# Designing a minibinder for a Setaria protein

The target is a reverse transcriptase zinc-binding domain-containing protein from Setaria.

Target sequence: MTLDGYTCVLCGTGYEETLFHLFFTCPFSVQCWSFLRNRWNLSLNISDLILHACCFSKKIFREISIVASWCIWTHRNSIIFDRGVLSFDCWKGVFKEEFALIIHRAKSSLNLELEQWFCNFV

Starting binder sequence: MSDRQADALEEFAEELDVKELKKFLKFLKSNVERQMRPLKGASPSEKRKIFREQKVEMRKEMYKFLKEPRKE

Predicted complex (target, then binder):
């Protein structure tokens, strides 16, 4: 397999699959973050973009961002390796399942805040 | 200049979260490159098996990056 297959499978626009594109600027990923009501300042580089979101975000920003990003990565891989079809509804379902597991596994100091946030999406 | 001092304290705490998220995203991105090397000549069913096994492994890695994991 050649590295020429670096184009992003989530949008089909021919853009190179960079970390910044895959997780932040890809139209599919933008749709995912918009569903979560998280808006990145895309005029910033990746470090400042994350820092800016953290400064104005909830105490659970890290949990939301990591789980959502893992779900984006998983959806991408299902298309490449498991004959998956691009589907925002599928990503959304996986995110809800994984986040529910995080709530169940979280220590009590964080659990309530995770549940309160998650209730906005059920 | 007081804003810079307060920003430095908050940036330290949030810089840890930024650093962890960046590290996690880089780990995810590099995983695909590692997957491509061993897949040369693999059948479709072998590729699906490798992906499914790695999905389980990578979920465990995700939990390591979260601050408050619980016992399974």
């Amino acid at each position: 397999m050649t590295l020429d297959g670096y184009t992003c499978v989530l949008c089909g626009t021919g853009y190179e699959e960079t970390l910044f594109h895959l997780f932040f600027t890809c139209p599919f990923s933008v749709q995912c973050w918009s569903f979560l009501r998280n808006r990145w300042n895309l005029s910033l580089n990746i470090s400042d973009l994350i820092l800016h979101a953290c400064c104005f975000s909830k105490k659970i920003f890290r949990e939301i961002s990591i789980v959502a990003s893992w779900c984006i990565w998983t959806h991408r891989n299902s298309i490449i390796f498991d004959r998956g079809v691009l589907s925002f509804d599928c990503w959304k379902g996986v995110f809800k399942e994984e986040f529910a597991l995080i709530i169940h596994r979280a220590k009590s100091s964080l659990n309530l805040e995770l549940e309160q946030w998650f209730c906005n999406f059920v | 200049m007081s804003d810079r001092q307060a920003d430095a304290l908050e940036e330290f705490a949030e810089e840890l979260d930024v650093k962890e998220l960046k590290k996690f995203l880089k780990f995810l991105k590099s995983n695909v490159e590692r997957q491509m090397r061993p897949l040369k000549g693999a059948s479709p069913s072998e590729k699906r098996k490798i992906f499914r096994e790695q999905k389980v492994e990578m979920r465990k890695e995700m939990y390591k990056f979260l601050k408050e994991p619980r016992k399974e």

Every structure and outcome described here is a computed prediction, and none is an experimental measurement.

## Along the binder's two helices

What does K26P do in the binder's first helix? Predicted affinity falls, so the starting design remains the parent sequence, on which the next variant is built. Lysine and proline both touch target L19, so the contacts do not explain the drop. Proline lacks a backbone NH and may strain the helix.

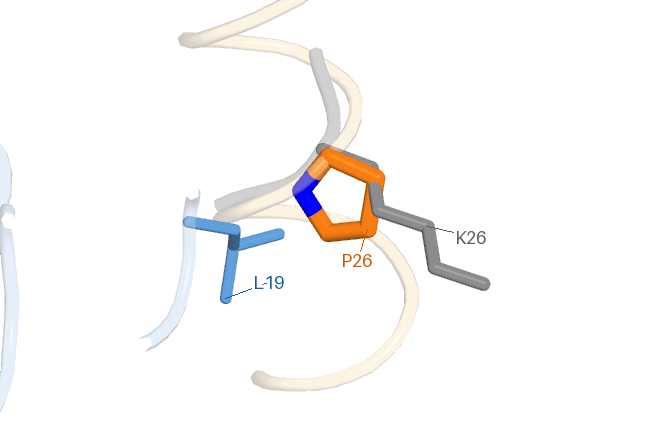
K26P beside target L19, with the old side chain in gray, the new one in orange and the target in blue. Only one of the repeated predictions is pictured each time, with dashes for its possible hydrogen bonds; a bond that most other predictions lack is treated as absent in the text.

How about M36N in the first helix, with R70K in the C-terminal tail? This variant ranks lower and is set aside. Methionine lies against target F81, whereas asparagine only grazes target Y6. Neither residue at position 70 makes a lasting contact, so the lost hydrophobic contact is the likelier cause.

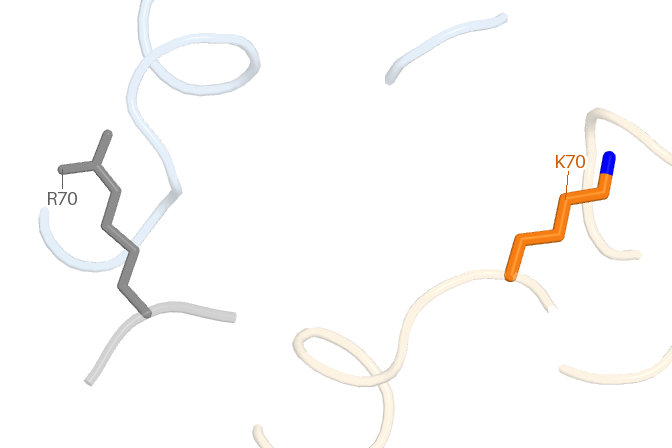
R70K, with the old binder laid onto the new pose and no target residue near enough to draw.

Suppose L21D in the first helix is paired with R70Y: what follows? The pair ranks lower, and the model cannot place the binder reliably. The original leucine nestles among target I50, S65 and I66. Burying a charge in that largely nonpolar patch is probably costly, though the tyrosine may also contribute.

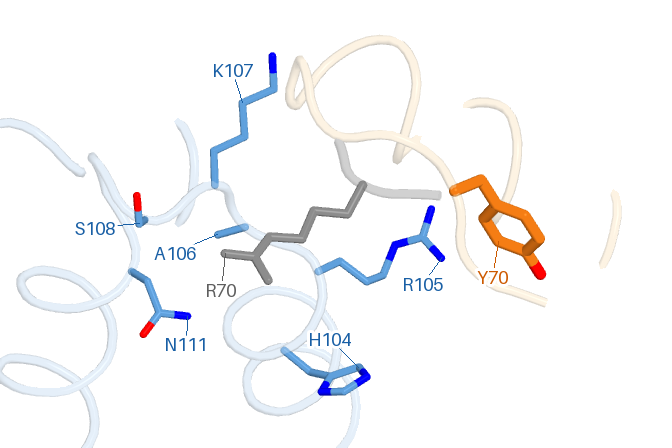
R70Y near target R105, A106 and K107, with the variant laid onto the earlier design's pose.

What comes of L39W in the first helix, plus K47W, R59Y and F65I in the second? Predicted affinity falls sharply, and no dependable binding geometry emerges. In the parent sequence, L39 meets target F81, and R59 lies along target W70 while pairing with target E98. Binder K47 and F65 only skim the surface. Losing the salt bridge or crowding target F81 could each be responsible.

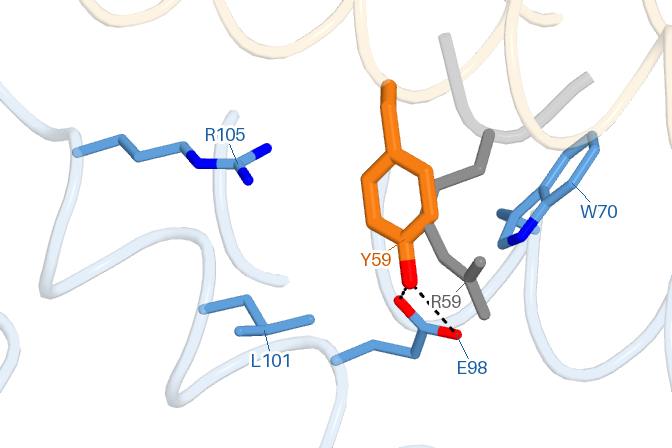
R59Y among target W70, E98, L101 and R105.

Where do E15Q, K22W and F24Y in the first helix, with L66Y in the second, leave the design? It ranks lower. Position 15 has no stable contact either way. Tryptophan gives up lysine's hydrogen bond to target S47 and reaches target L19 and I46, while binder Y24 keeps target I66 but loses W70. At position 66, a backbone hydrogen bond to target R62 gives way to a bond with the backbone of target E63. No single change can be blamed.

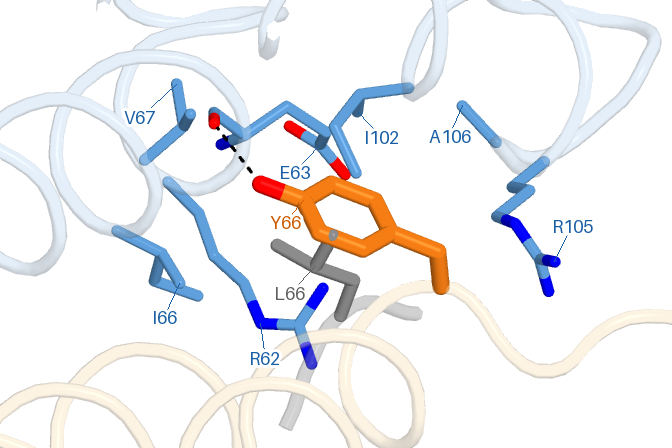
L66Y with target R62, E63, I66, I102 and R105.

And the first-helix neighbors L21Y and K22L? Predicted affinity rises, and both enter the parent sequence. Tyrosine retains leucine's contacts with target I50, S65 and I66 and adds a hydrogen bond to target S69. The new leucine at 22 trades the bond to target S47 for contact with target I46 and I50. Both plausibly suit a nonpolar patch with a hydroxyl within reach, although their separate contributions are unknown.

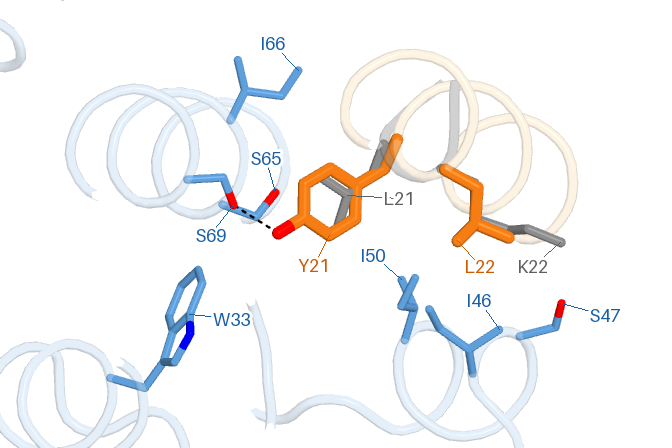
L21Y and K22L with target I46, S47, I50, S65, I66 and S69.

## The binder's tail and the target's tryptophans

What happens with E68Y in the tail? The ranking holds level, and glutamate stays. It merely brushes target L110, whereas tyrosine hydrogen-bonds to target E63 and rests against target I102, R105 and A106. Added contacts evidently do not guarantee higher predicted affinity.

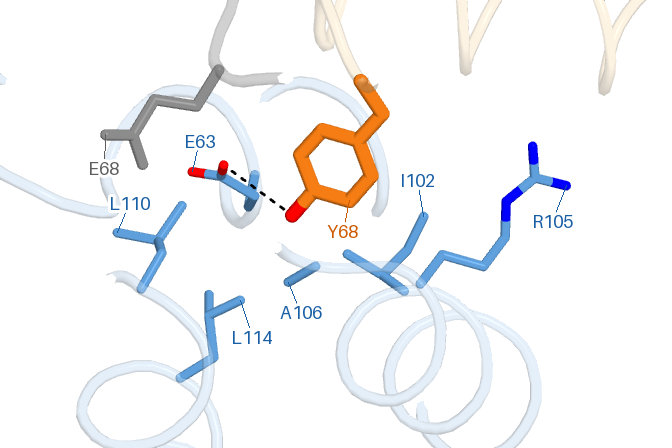
E68Y near target E63, I102, R105, A106 and L110, with the old binder laid onto the new pose.

How does M58S fare in the second helix? It ranks higher and is carried forward. Serine preserves methionine's contact with target W73 and gains a hydrogen bond to target W70. Tryptophan is mostly nonpolar, but its ring NH can donate a hydrogen bond, so a small hydroxyl side chain probably suits this spot. Here the gain belongs to a single change.

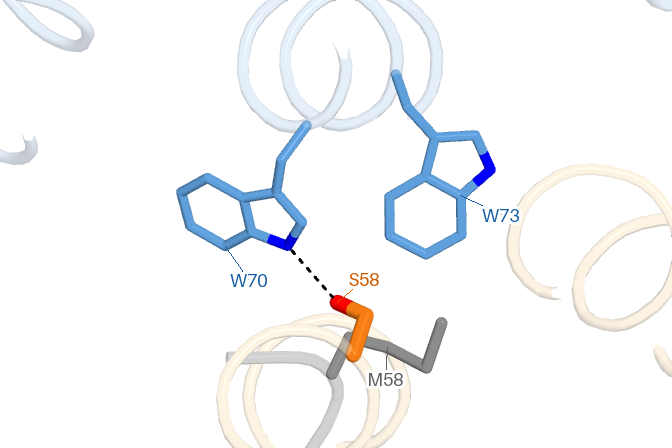
M58S beside target W70 and W73.

What about two serines in the first helix, D17S and V32S? Predicted affinity is essentially unchanged, and the variant is not kept. Position 17 loses its salt bridge to target R62. Position 32 exchanges valine's contacts with target W73 and R76 for a hydrogen bond to that arginine. A loss and a gain may cancel, or both may be minor.

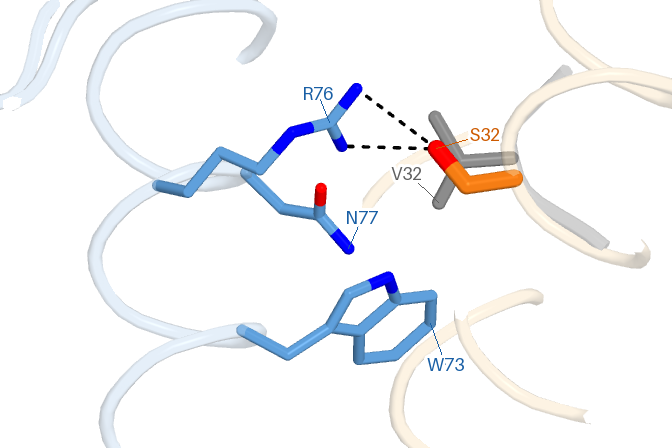
V32S with target W73, R76 and N77.

## The nonpolar face and its charged edges

What results from E14Q, L22Y and L25Q in the first helix, with M62Q in the second? The variant ranks far lower, and its placement on the target becomes uncertain. In the parent sequence, E14 pairs with target K58 and L22 touches target I46 and I50. Binder L25 covers target L19, F23 and F24, while binder M62 meets target I66, V67, W70 and E98. Polar amides at these last two, mostly hydrophobic, sites are the likeliest trouble, though neither is tested alone.

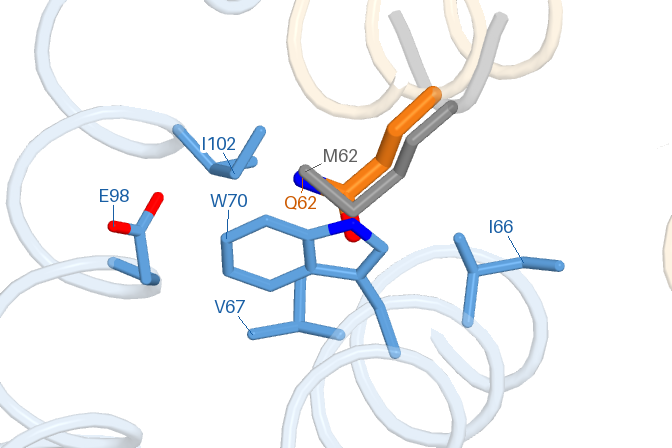
M62Q among target I66, V67, W70, E98 and I102.

How does L22Y behave alongside V18I, E20Q and K29I, all in the first helix? The ranking hardly moves, so none is adopted. Binder I18 still touches target I50 and L51, and binder Y22 meets target L19 and I46. Positions 20 and 29 lose their salt bridges to target R62 and E17, respectively, but binder I29 finds target L3, L19 and F23, which may compensate. The tolerance for tyrosine here suggests that it does not, by itself, explain the previous drop.

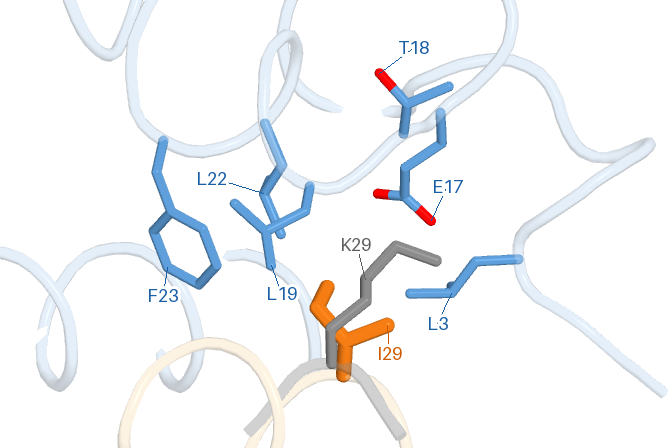
K29I with target L3, E17, T18, L19 and F23.

What if E14I and K26P in the first helix join L66M in the second and R70H in the tail? Predicted affinity stays about level, and the parent sequence stands. Position 14 leaves target K58 for C54, and proline still touches target L19, although binder K29 loses its hydrogen bond to target E17. Methionine gains target V67 and loses R62. Histidine leaves the like-charged target R62 that arginine faced, touching target K107 and making a backbone hydrogen bond with target R105. These gains may mask a cost from proline.

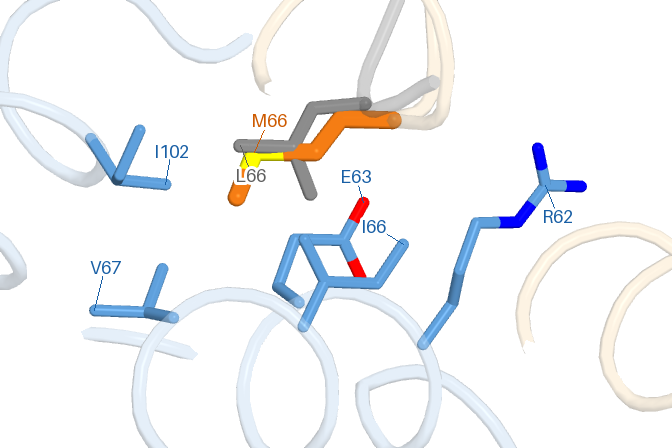
L66M with target R62, E63, I66, V67 and I102.

What does shortening a side chain with E14D do? The variant ranks about the same and is not retained. Glutamate forms a salt bridge with target K58, while aspartate scarcely reaches that lysine or target L51. This ion pair therefore seems to contribute little.

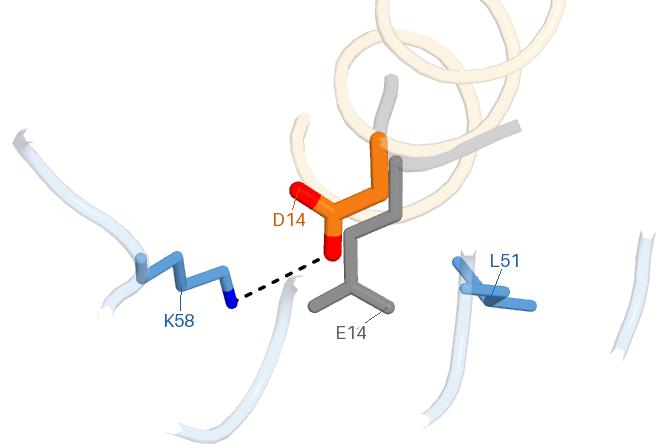
E14D near target L51 and K58.

And the same shortening in the tail, E68D? Predicted affinity holds steady, so glutamate remains. A glancing contact with target R62 becomes closer, and binder K71 gains a hydrogen bond to the backbone of target K59, but neither shows up in the ranking.

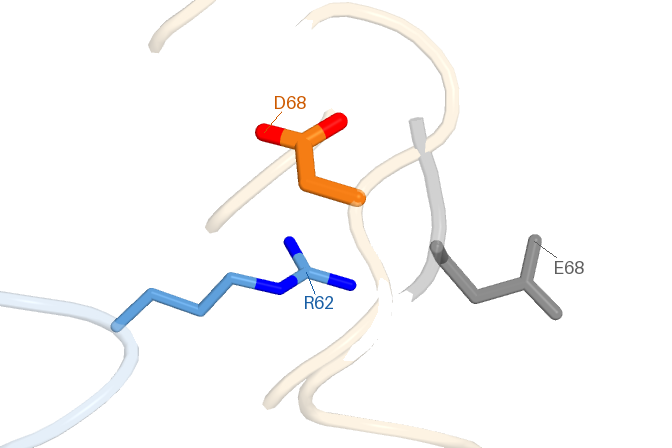
E68D beside target R62.

## Around target W73 and R105

How do A13N just before the first helix, V32S and E33Q within it, and P69L in the tail work out together? Predicted affinity rises, and all four join the parent sequence. Binder N13 and Q33 make no lasting contact. Serine now hydrogen-bonds to both target W73 and R76, which valine only touches. Where proline has no stable partner, leucine lies against target I102, R105 and A106 and makes a backbone-to-backbone hydrogen bond with target K107. Since V32S appears earlier in a neutral pair, P69L is a plausible driver, but serine's added bond to the tryptophan leaves the credit unresolved.

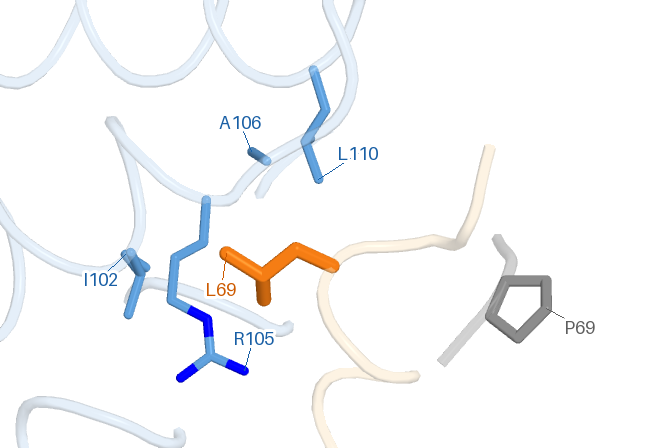
P69L near target I102, R105, A106 and L110, with the old binder laid onto the new pose.

What is the effect of S58V in the second helix with K67R in the tail? The pair ranks lower and is dropped. Valine keeps contact with target W73 but loses the hydrogen bond to target W70. Position 67 loses its contact with the like-charged target R62. Despite that accompanying change, the result agrees with M58S in suggesting that the hydroxyl matters.

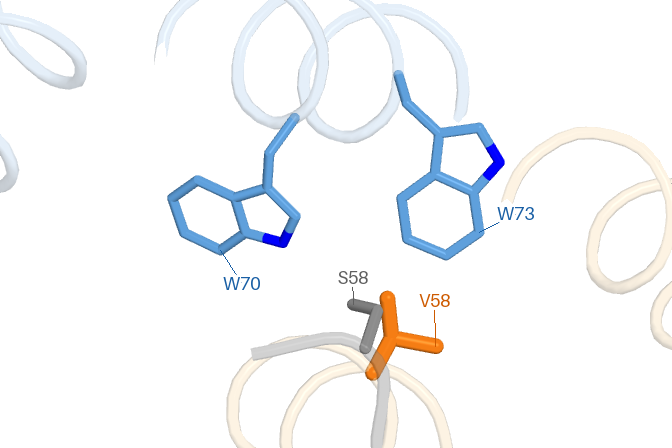
S58V beside target W70 and W73.

What follows from L25E and K26R in the first helix, K47Y in the second and R70F in the tail? Predicted affinity falls steeply, and the binder shifts on the target. Position 25 leaves target L19, F23 and F24 for I46, S47 and I50, position 26 loses target L19, and position 47 still touches target F81. Phenylalanine meets target I102, R105 and A106 but forfeits arginine's salt bridge to target E63 and hydrogen bond to the backbone of target K59. As with L25Q, a polar group facing a hydrophobic patch is a reasonable suspect, though not an isolated one.

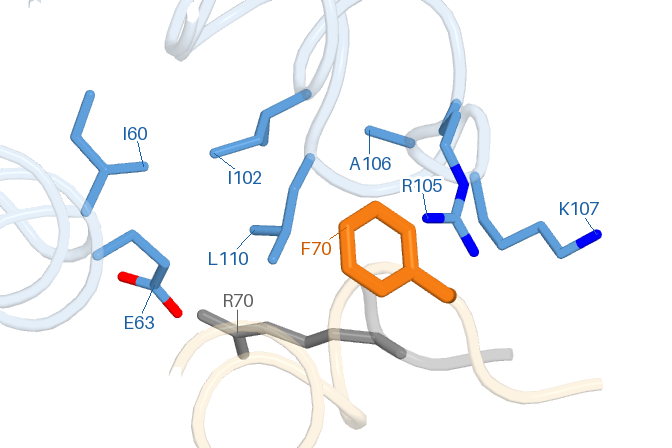
R70F with target E63, I102, R105, A106, K107 and L110.

## What this target wants from a binder

The best design carries A13N, L21Y, K22L, V32S, E33Q, M58S and P69L. It ranks far higher than the start, and its interface is predicted with confidence.

Final binder sequence: MSDRQADALEEFNEELDVKEYLKFLKFLKSNSQRQMRPLKGASPSEKRKIFREQKVESRKEMYKFLKELRKE

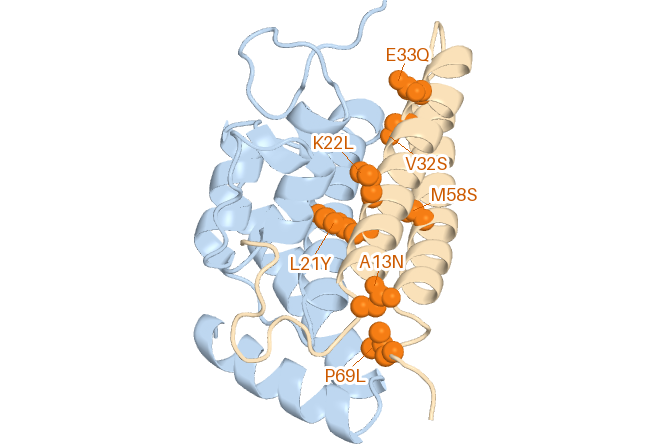
The whole final complex, with the target in pale blue, the binder in pale orange and side chains that differ from the start as orange spheres.

The predictions favor a hydrophobic face spanning both binder helices. Leucine at 25 covers target L19, F23 and F24, and leucine at 22 meets target I46 and I50. Binder F24, L28 and M62 gather around target W70, while binder M36, L39 and F51 surround target F81.

Within that face, they favor hydroxyl groups that have a hydrogen-bond partner: tyrosine at 21 for target S69, serine at 58 for target W70, and serine at 32 for target W73 and R76. In the tail, leucine at 69 appears to suit the surface around target I102 and R105. Of the retained changes, only M58S is supported by a variant of its own.

Salt bridges from binder positions 14, 17, 20 and 29 look negotiable, whereas those from binder R59 and R70 to target E98 and E63 are safer kept. The predictions argue against acidic side chains at 21 and 25 and amides at 25, 36 and 62, all judged from combined changes, and against proline at 26 on its own.